The surface this nanobody covers has three parts: one face of a helix, a neighbouring stretch of beta strands, and a short tail ending in a phenylalanine. It belongs to a bacterial fluoroacetyl-CoA-specific thioesterase-like domain-containing protein.

The target sequence is: MSTTNRIAPGLEGRLERVVDDRLITMHVGGRGVFATPAMIGLMEGASHKSVEDLLPEGHTTVGYEVHVRHLAPAAPGSTIVVTSRLTDVKGNKLYFDVACHQGELLLGSGTHKRAIVPADF

The starting nanobody, 119 residues long, is: QVQLQESGGGLVQSGGSLRLSCAASRNIIGGLNVGWYRQAPGNQRELVASILMYDKIKYVDSVKGRFTISRDIAENTVYLQMNSLNPEDTAVYYCKGIRRIGLERYDYWGKGTQVTVSS

The predicted pose of the binder on its target:
Amino acid sequence: MSTTNRIAPGLEGRLERVVDDRLITMHVGGRGVFATPAMIGLMEGASHKSVEDLLPEGHTTVGYEVHVRHLAPAAPGSTIVVTSRLTDVKGNKLYFDVACHQGELLLGSGTHKRAIVPADF
Amino acid sequence: QVQLQESGGGLVQSGGSLRLSCAASRNIIGGLNVGWYRQAPGNQRELVASILMYDKIKYVDSVKGRFTISRDIAENTVYLQMNSLNPEDTAVYYCKGIRRIGLERYDYWGKGTQVTVSS
């Protein structure tokens, strides 16, 4: 299944997670909250996954820019959904809008840039 | 400067198990893409298994189901659990780490650990 397809604006990624101890930060006290770096990591993951199977053979993507705001907290045990949408392609550069929600509540949003590069292995 | 150190090699009978470790000199194993390679006498070095960021894992066909690669960020180490070993698995095993910082790529090799499987 090494099918290479055209990568064009409109491609979408989605990840759903329950906020657990791997996704929280405790420095804010209490039982912790969904951490900003964890949200950003999921946004990168959703973005990569949305194009991964369409890449040329022997290629992957690497992230190089994140502009994201974390707008609302989420408690441990919450179900959150991270989404991405490819908005532009310039050469080997991929531009994404990214967001994270808990139900209808927006937890964070912004943009993310990745580049298509030869795979590491 | 990142340095990788393999350990856990040795002599084992056919059907046995070994666990190899690849430890990094800096607390950065979670930021590396790591691959295990092996080189038997007279052969070229070949990839055996890899673990990328976000735990994307690949194995070559000859080791699928017998070898398991894993990452422990707290211990700053990547492991290769090798079960059901046979003499054809005899080789020097190397770990390779790749660090990407934005668009830049940095490669690191360990010095290798010998695995010998007796029949």

The target's helix presents E44, G45, H48, K49 and E52, with E57 in a loop beyond it. The strands offer a greasier patch that includes T60, V62, Y64, A115, V117 and P118, and the tail consists of A119, D120 and F121. Numbering runs sequentially along each chain and follows no antibody scheme.

Each trial makes several edits to the reference, meaning the best nanobody so far, in its binding loops CDR1, CDR2 and CDR3. Every structure here, and every gain, loss or lack of change, is a computational estimate and has not been measured.

Trial 1 is L52->F + R100->Y, which puts aromatic rings into CDR2 and CDR3. The starting design has no reliable placement on the target, so the old residues have no contacts to describe. Predicted affinity rises sharply, and this becomes the reference. The binder's F52 rests against target F121, while its Y100 lies on target V62 and V117 and hydrogen bonds to the backbone of P118. Tyrosine plausibly suits those valines better than a charged arginine does, though either edit could be behind the gain.

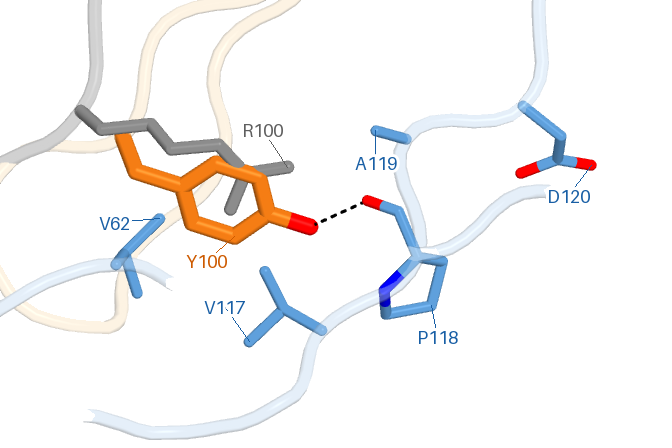
R100->Y beside target V62, V117 and P118, with the old side chain in gray, the new one in orange and target residues in blue. Here and below, any dashes link polar atoms that lie close in one sampled model; the text follows the consensus of the predictions, so the two can differ.

Trial 2, F52->W + Y100->F, enlarges the ring touching target F121 and takes the hydroxyl off the ring on V62 and V117. The design ranks better, and both edits carry forward. W52 keeps F121 and also reaches target G58, T60 and A119. F100 holds the valines and adds A119, but loses the hydrogen bond to P118. A salt bridge from binder R105 to target D120 also goes, so the broader packing presumably outweighs these polar losses.

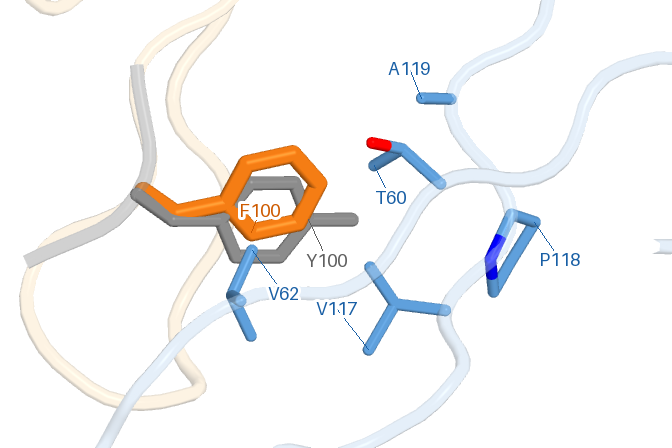
Y100->F among target V62, V117, P118 and A119.

Trial 3 makes two CDR2 edits, S50->Q + Y54->D. Binder S50 sits against target F121, and Y54 lies along the target helix at E44, G45 and H48, with a backbone hydrogen bond to K49. Computed binding goes down steeply, and the variant finds no dependable pose. Glutamine may crowd F121, while aspartate replaces a broad ring with a negative charge near target E44.

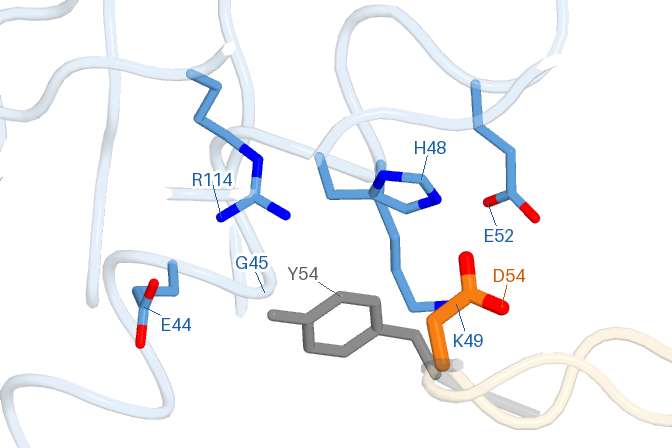
Y54->D, overlaid on the reference pose, beside target E44, G45, H48 and K49.

In trial 4, S50->N + G102->A + L103->H, the old serine contacts target F121, the glycine grazes V62 and G63, and the leucine leans on Y64. This combination is expected to hurt badly. Its placement is too uncertain to read contacts from, but the larger residues at 50 and 102 may lack room, and histidine is a more polar partner for Y64 than leucine.

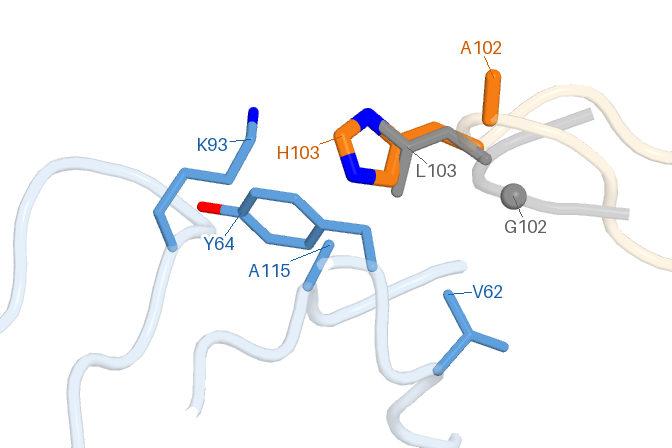
L103->H + G102->A near target V62, Y64, K93 and A115.

Trial 5 is G35->N + Y54->F. Binder G35 only brushes target F121, and Y54 is the ring on the helix. The variant ranks far worse. F54 still covers target E44, G45 and H48, though the bond to K49 is gone. N35 hydrogen bonds to the backbone of target D120, and binder N33, Y37 and S50 all lose their hold on F121. Binder K58 picks up F121, and salt bridges form from K56 to target E52 and from K96 to target D120. These apparently cannot make up for the disturbed packing around the tail.

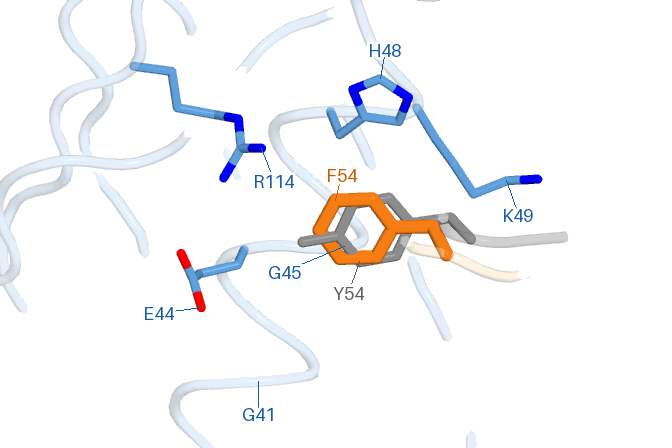
Y54->F against target E44, G45, H48 and K49.

Trial 6, N33->D + Y54->L + L103->I, involves all three parts of the site: the old residues meet target F121, the helix and Y64, respectively. Predicted affinity falls a long way, and no clear pose emerges. A charge beside the F121 ring could be costly, as could the altered shapes at 54 and 103, but the effects cannot be separated.

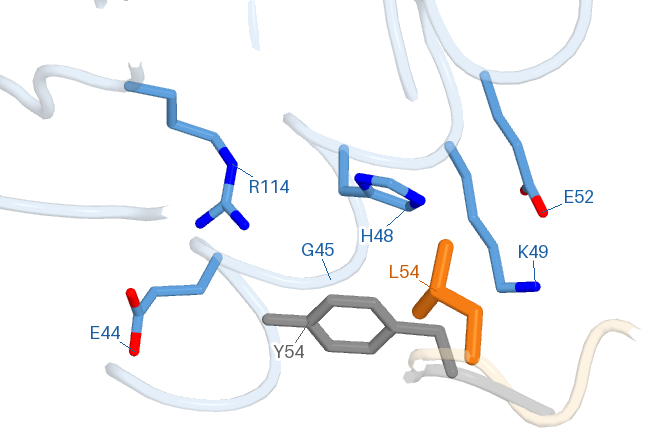
Y54->L, placed on the reference pose, with target E44, G45, H48 and K49.

Trial 7 tries G35->S + L103->V, changing the glycine at the edge of target F121 and the leucine on target Y64. The result is expected to be a much weaker binder. S35 just skims D120, and the shorter V103 scarcely reaches V62, Y64 and A115. Binder N33, Y37 and L47 come away from F121, although K56 and R105 gain salt bridges to target E52 and D120. Together with trial 5, this suggests that even a small side chain at 35 takes space the tail needs.

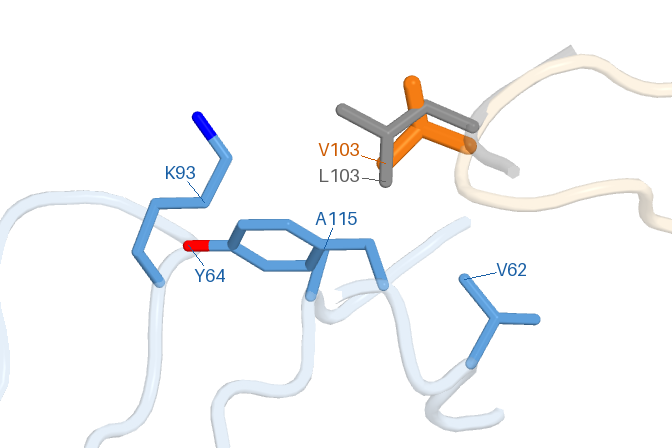
L103->V next to target V62, Y64 and A115.

Trial 8 combines N33->S + V34->M + G102->A. In the reference, N33 presses on target F121, V34 touches it lightly, and G102 grazes V62 and G63. Computed binding goes down by a wide margin. S33 and M34 keep much the same contacts, while A102 has no lasting one. Binder W52 loses target G58 and T60, although K96 gains F121 and L103 gains A115. The loops may have shifted in a way that costs the tryptophan part of its footing.

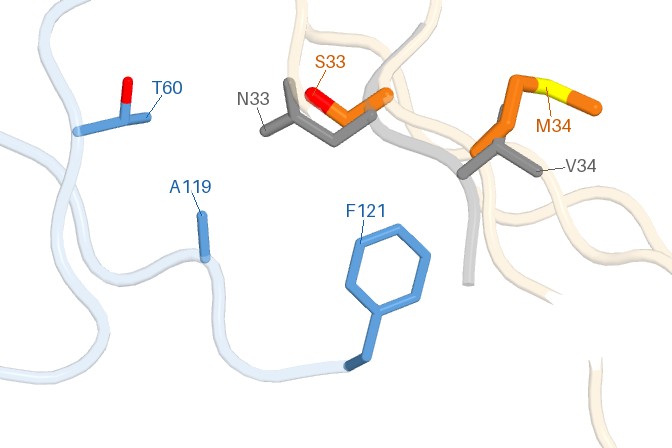
N33->S + V34->M with target T60, A119 and F121.

Trial 9 is W52->L + R99->E + F100->Y. W52 spans target G58, T60, A119 and F121, R99 has no steady partner, and F100 covers V62, V117 and A119. Predicted affinity rises, making this the new reference. L52 touches only F121, while Y100 lies on V62, V117 and P118 and restores the hydrogen bond to the P118 backbone. Binder K96 joins the packing around F121, and R105 trades a hydrogen bond to the backbone of target D120 for a salt bridge with that residue. A better seated tail may explain the gain. E99 makes no steady contact, so any part it plays is unexplained.

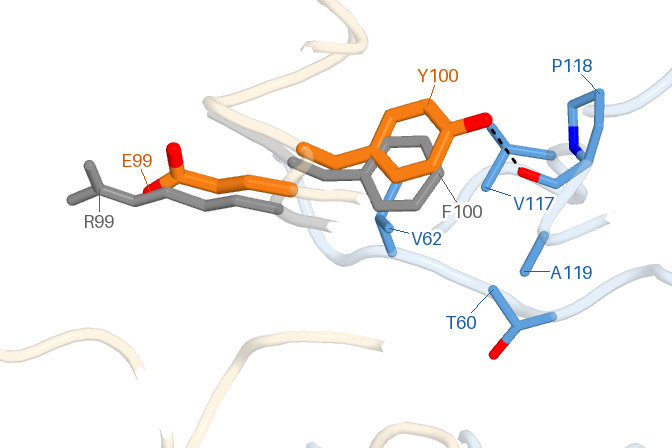
F100->Y + R99->E near target V62, V117, P118 and A119.

Trial 10 applies L32->N + N33->F + I98->R. Binder L32 has no regular target contact, N33 meets F121, and I98 sits on both A119 and F121. The design ranks far worse and has no trustworthy pose. Extra bulk at 33 and a charge at 98 could each disrupt the snug fit around the target's phenylalanine.

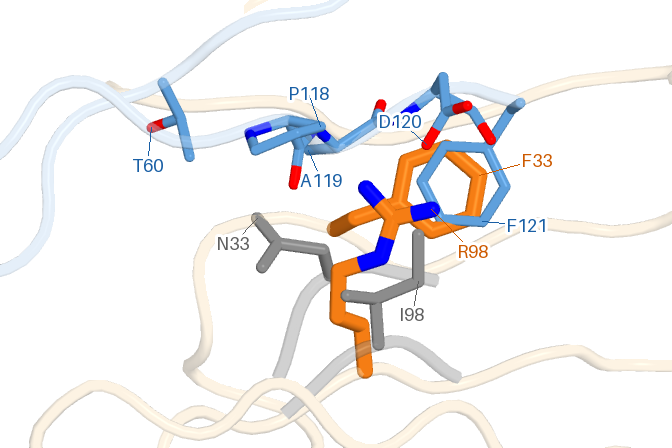
I98->R + N33->F, overlaid on the reference pose, around target A119, D120 and F121.

Trial 11 is N33->K + Y54->D + G102->L. N33 borders target F121, Y54 now covers G45 and H48 with its backbone bond to K49, and G102 lightly touches V62. These edits are expected to hurt greatly, and the nanobody can no longer be placed with confidence. As in trial 3, losing the ring on the helix is a possible cause, here alongside a charge next to F121 and a bulky replacement for glycine.

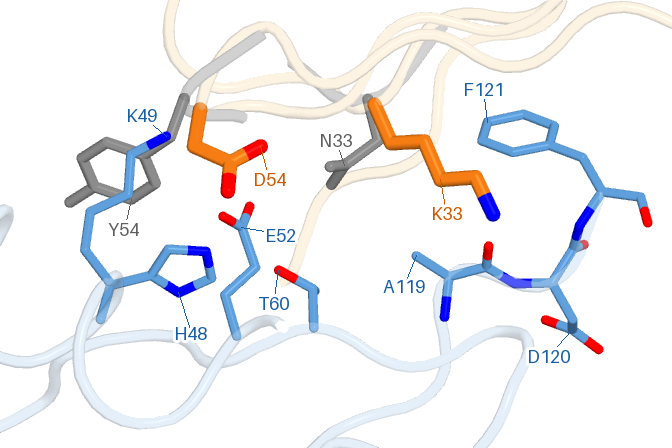
Y54->D + N33->K, set on the reference pose, with target H48, K49 and F121.

In trial 12, N33->F + V34->M + I98->R, all three old residues border target F121, V34 only faintly, and I98 also touches A119. Computed binding goes down heavily, with no settled pose. Three larger side chains may simply overfill the space for the tail.

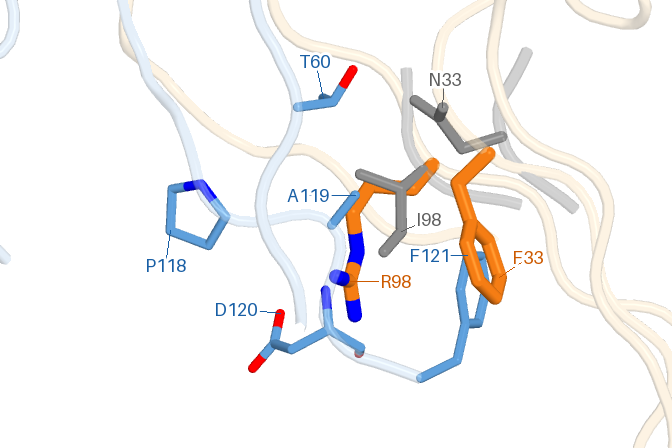
I98->R + N33->F on the reference pose, near target T60, A119 and F121.

Trial 13, L32->N + D55->G + I98->R, changes two residues without steady target contacts, along with the isoleucine on A119 and F121. Predicted affinity falls sharply, and the pose is uncertain. Arginine is the natural suspect because it replaces a direct contact, but the other edits could alter the shapes of CDR1 and CDR2.

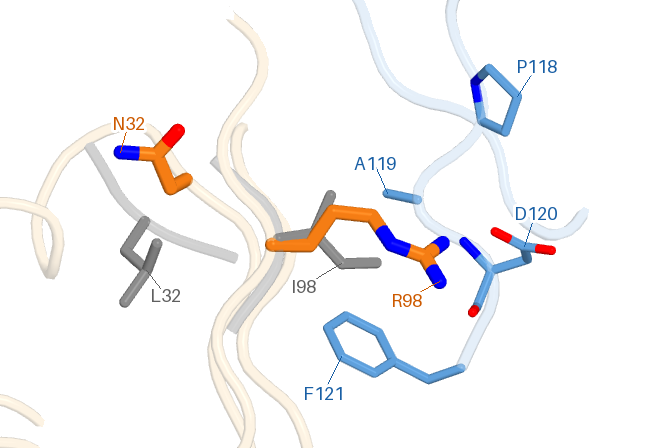
I98->R + L32->N, superposed on the reference pose, by target P118, A119, D120 and F121.

Trial 14 pairs G31->F + I98->R. G31 makes no lasting contact, whereas I98 lies against the target's tail. The variant is expected to be a far weaker binder. F31 finds no partner either. R98 still touches F121 and hydrogen bonds to the backbone of D120, but the A119 contact is gone, and binder Y100 stops packing against target P118. The new polar bond seems a poor exchange for isoleucine's compact fit, although replacing the glycine may carry its own cost.

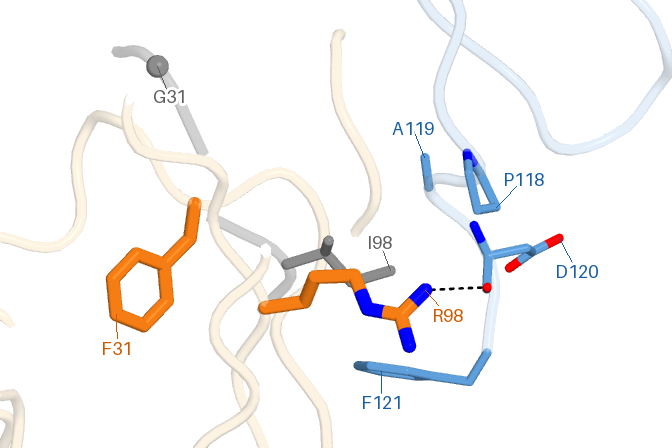
I98->R + G31->F with target P118, A119, D120 and F121.

Trial 15 is N33->F + I98->R, at two positions that flank target F121, the second also touching A119. It ranks far below the reference and yields no credible pose. This pair is therefore damaging even without the extra edits of trials 10 and 12, perhaps through crowding at the tail.

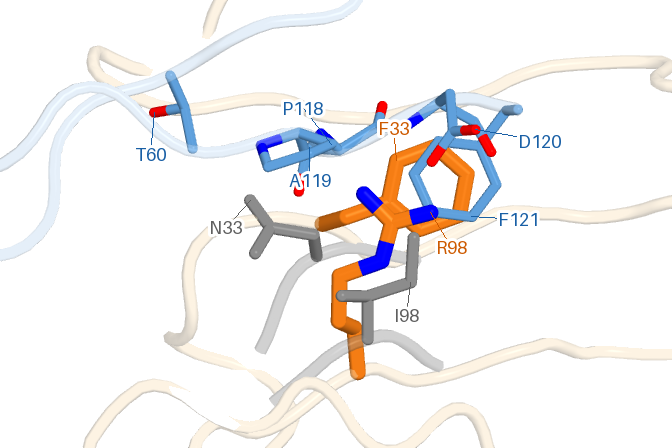
I98->R + N33->F, laid over the reference pose, beside target P118, A119 and F121.

Trial 16, V34->M + I98->R, alters a glancing contact with target F121 and a firmer one with A119 and F121. Computed binding goes down markedly, and the placement is unreliable. Keeping N33 does not rescue a design carrying R98, which fits a need for a nonpolar residue at 98, though methionine may contribute too.

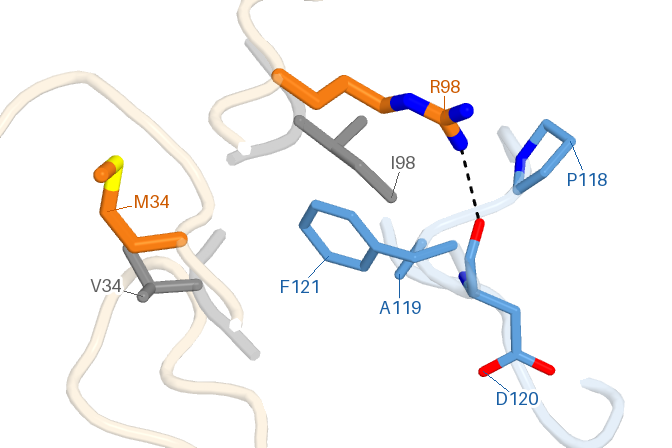
I98->R + V34->M near target A119, D120 and F121.

Trial 17 makes L32->N + N33->F in CDR1, where L32 has no steady target contact and N33 rests on F121. The pair is expected to hurt severely, and no convincing pose appears. Since I98 is intact, these edits suffice on their own. Phenylalanine may be too large at 33, or the leucine may be needed to support the loop.

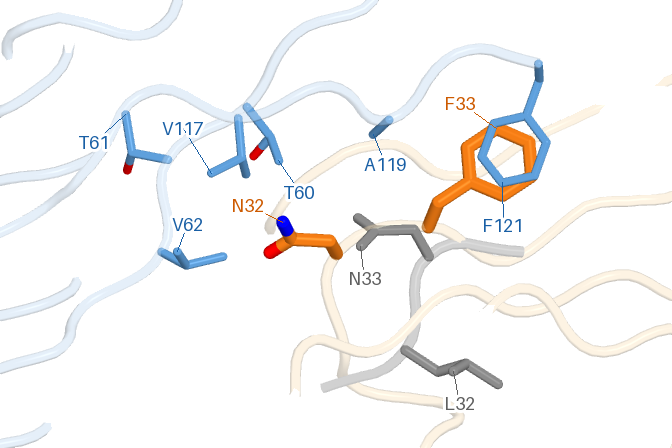
N33->F + L32->N, overlaid on the reference pose, with target T60, V62, A119 and F121.

Trial 18 is M53->K + I98->R. Binder M53 skims target H48 and E52, and I98 contacts A119 and F121. Predicted affinity falls steeply. K53 forms no stable contact, despite the nearby negative charge of E52. R98 behaves as in trial 14, touching F121 and bonding to the D120 backbone. The binder also loses the Y54 bond to K49, the Y100 packing on P118 and the R105 salt bridge to D120, which suggests a loosening across the site.

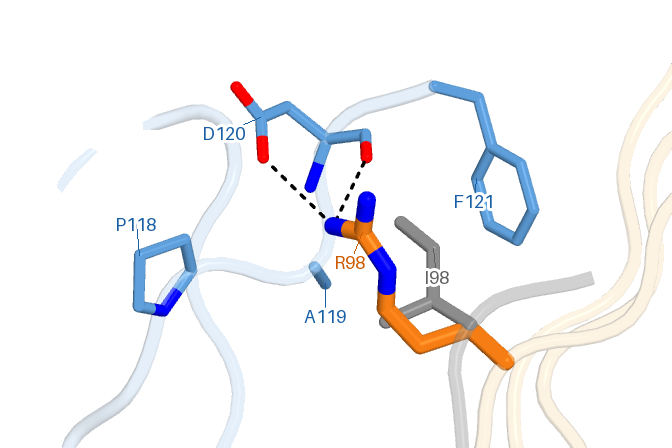
I98->R alongside target P118, A119, D120 and F121.

Trial 19, I29->S + L32->N, swaps two hydrophobic CDR1 residues for polar ones, and neither old residue touches the target consistently. The design ranks much worse. The new residues make no steady contact either, yet binder Y54 loses its bond to target K49 and I98 loses A119, while R105 gains a hydrogen bond to the D120 backbone. Direct contacts do not explain so large a drop. Possibly I29 and L32 hold the loop in shape from within the nanobody.

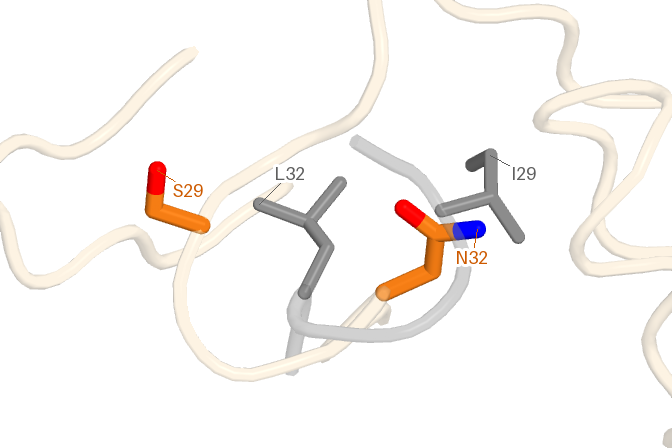
I29->S + L32->N, with the earlier binder laid onto the new pose and no target residue close enough to draw.

The best design overall is the one from trial 9: QVQLQESGGGLVQSGGSLRLSCAASRNIIGGLNVGWYRQAPGNQRELVASILMYDKIKYVDSVKGRFTISRDIAENTVYLQMNSLNPEDTAVYYCKGIEYIGLERYDYWGKGTQVTVSS

Because position 52 returns to leucine, it differs from the start only by R99->E + R100->Y. It ranks far better than the starting nanobody, and its predicted interface is moderately confident.

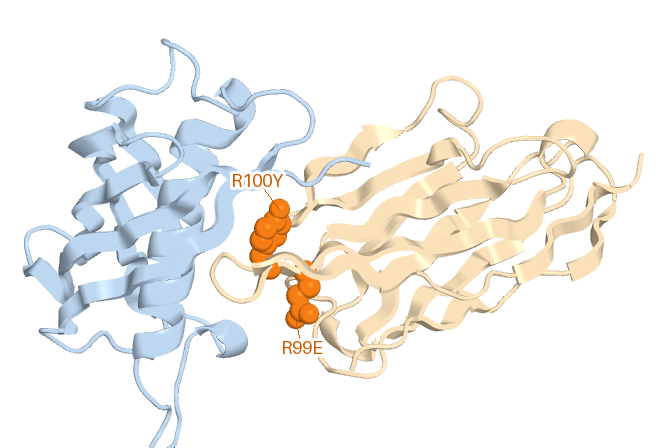
The whole final complex, with the target in pale blue, the binder in pale orange and side chains that differ from the start as orange spheres.

Above all, the predictions favor a close-fitting cradle for target F121. The binder builds it from N33, S50, L52, K96 and I98, together with framework residues Y37 and L47, while G35 appears to leave the necessary room. Position 52 takes a hydrophobic side chain, with leucine, phenylalanine and tryptophan each appearing in an improved design. On the strands, the predictions favor an aromatic ring at binder position 100 over target V62 and V117, with tyrosine adding a bond to the P118 backbone, and leucine at 103 against target Y64. Binder Y54 covers the helix and K56 rests on target E52, while K58 and R105 form salt bridges to target E57 and D120.

The edits to avoid all come in combinations, so individual blame remains an inference. The predictions disfavor arginine at 98, larger residues at 35, 50 and 102, and the replacements tried for N33, V34, Y54 and L103. They also disfavor making I29 and L32 polar, even though neither holds the target directly. Extra salt bridges do not rescue designs that lose packing around F121, so that fit is the first thing to protect.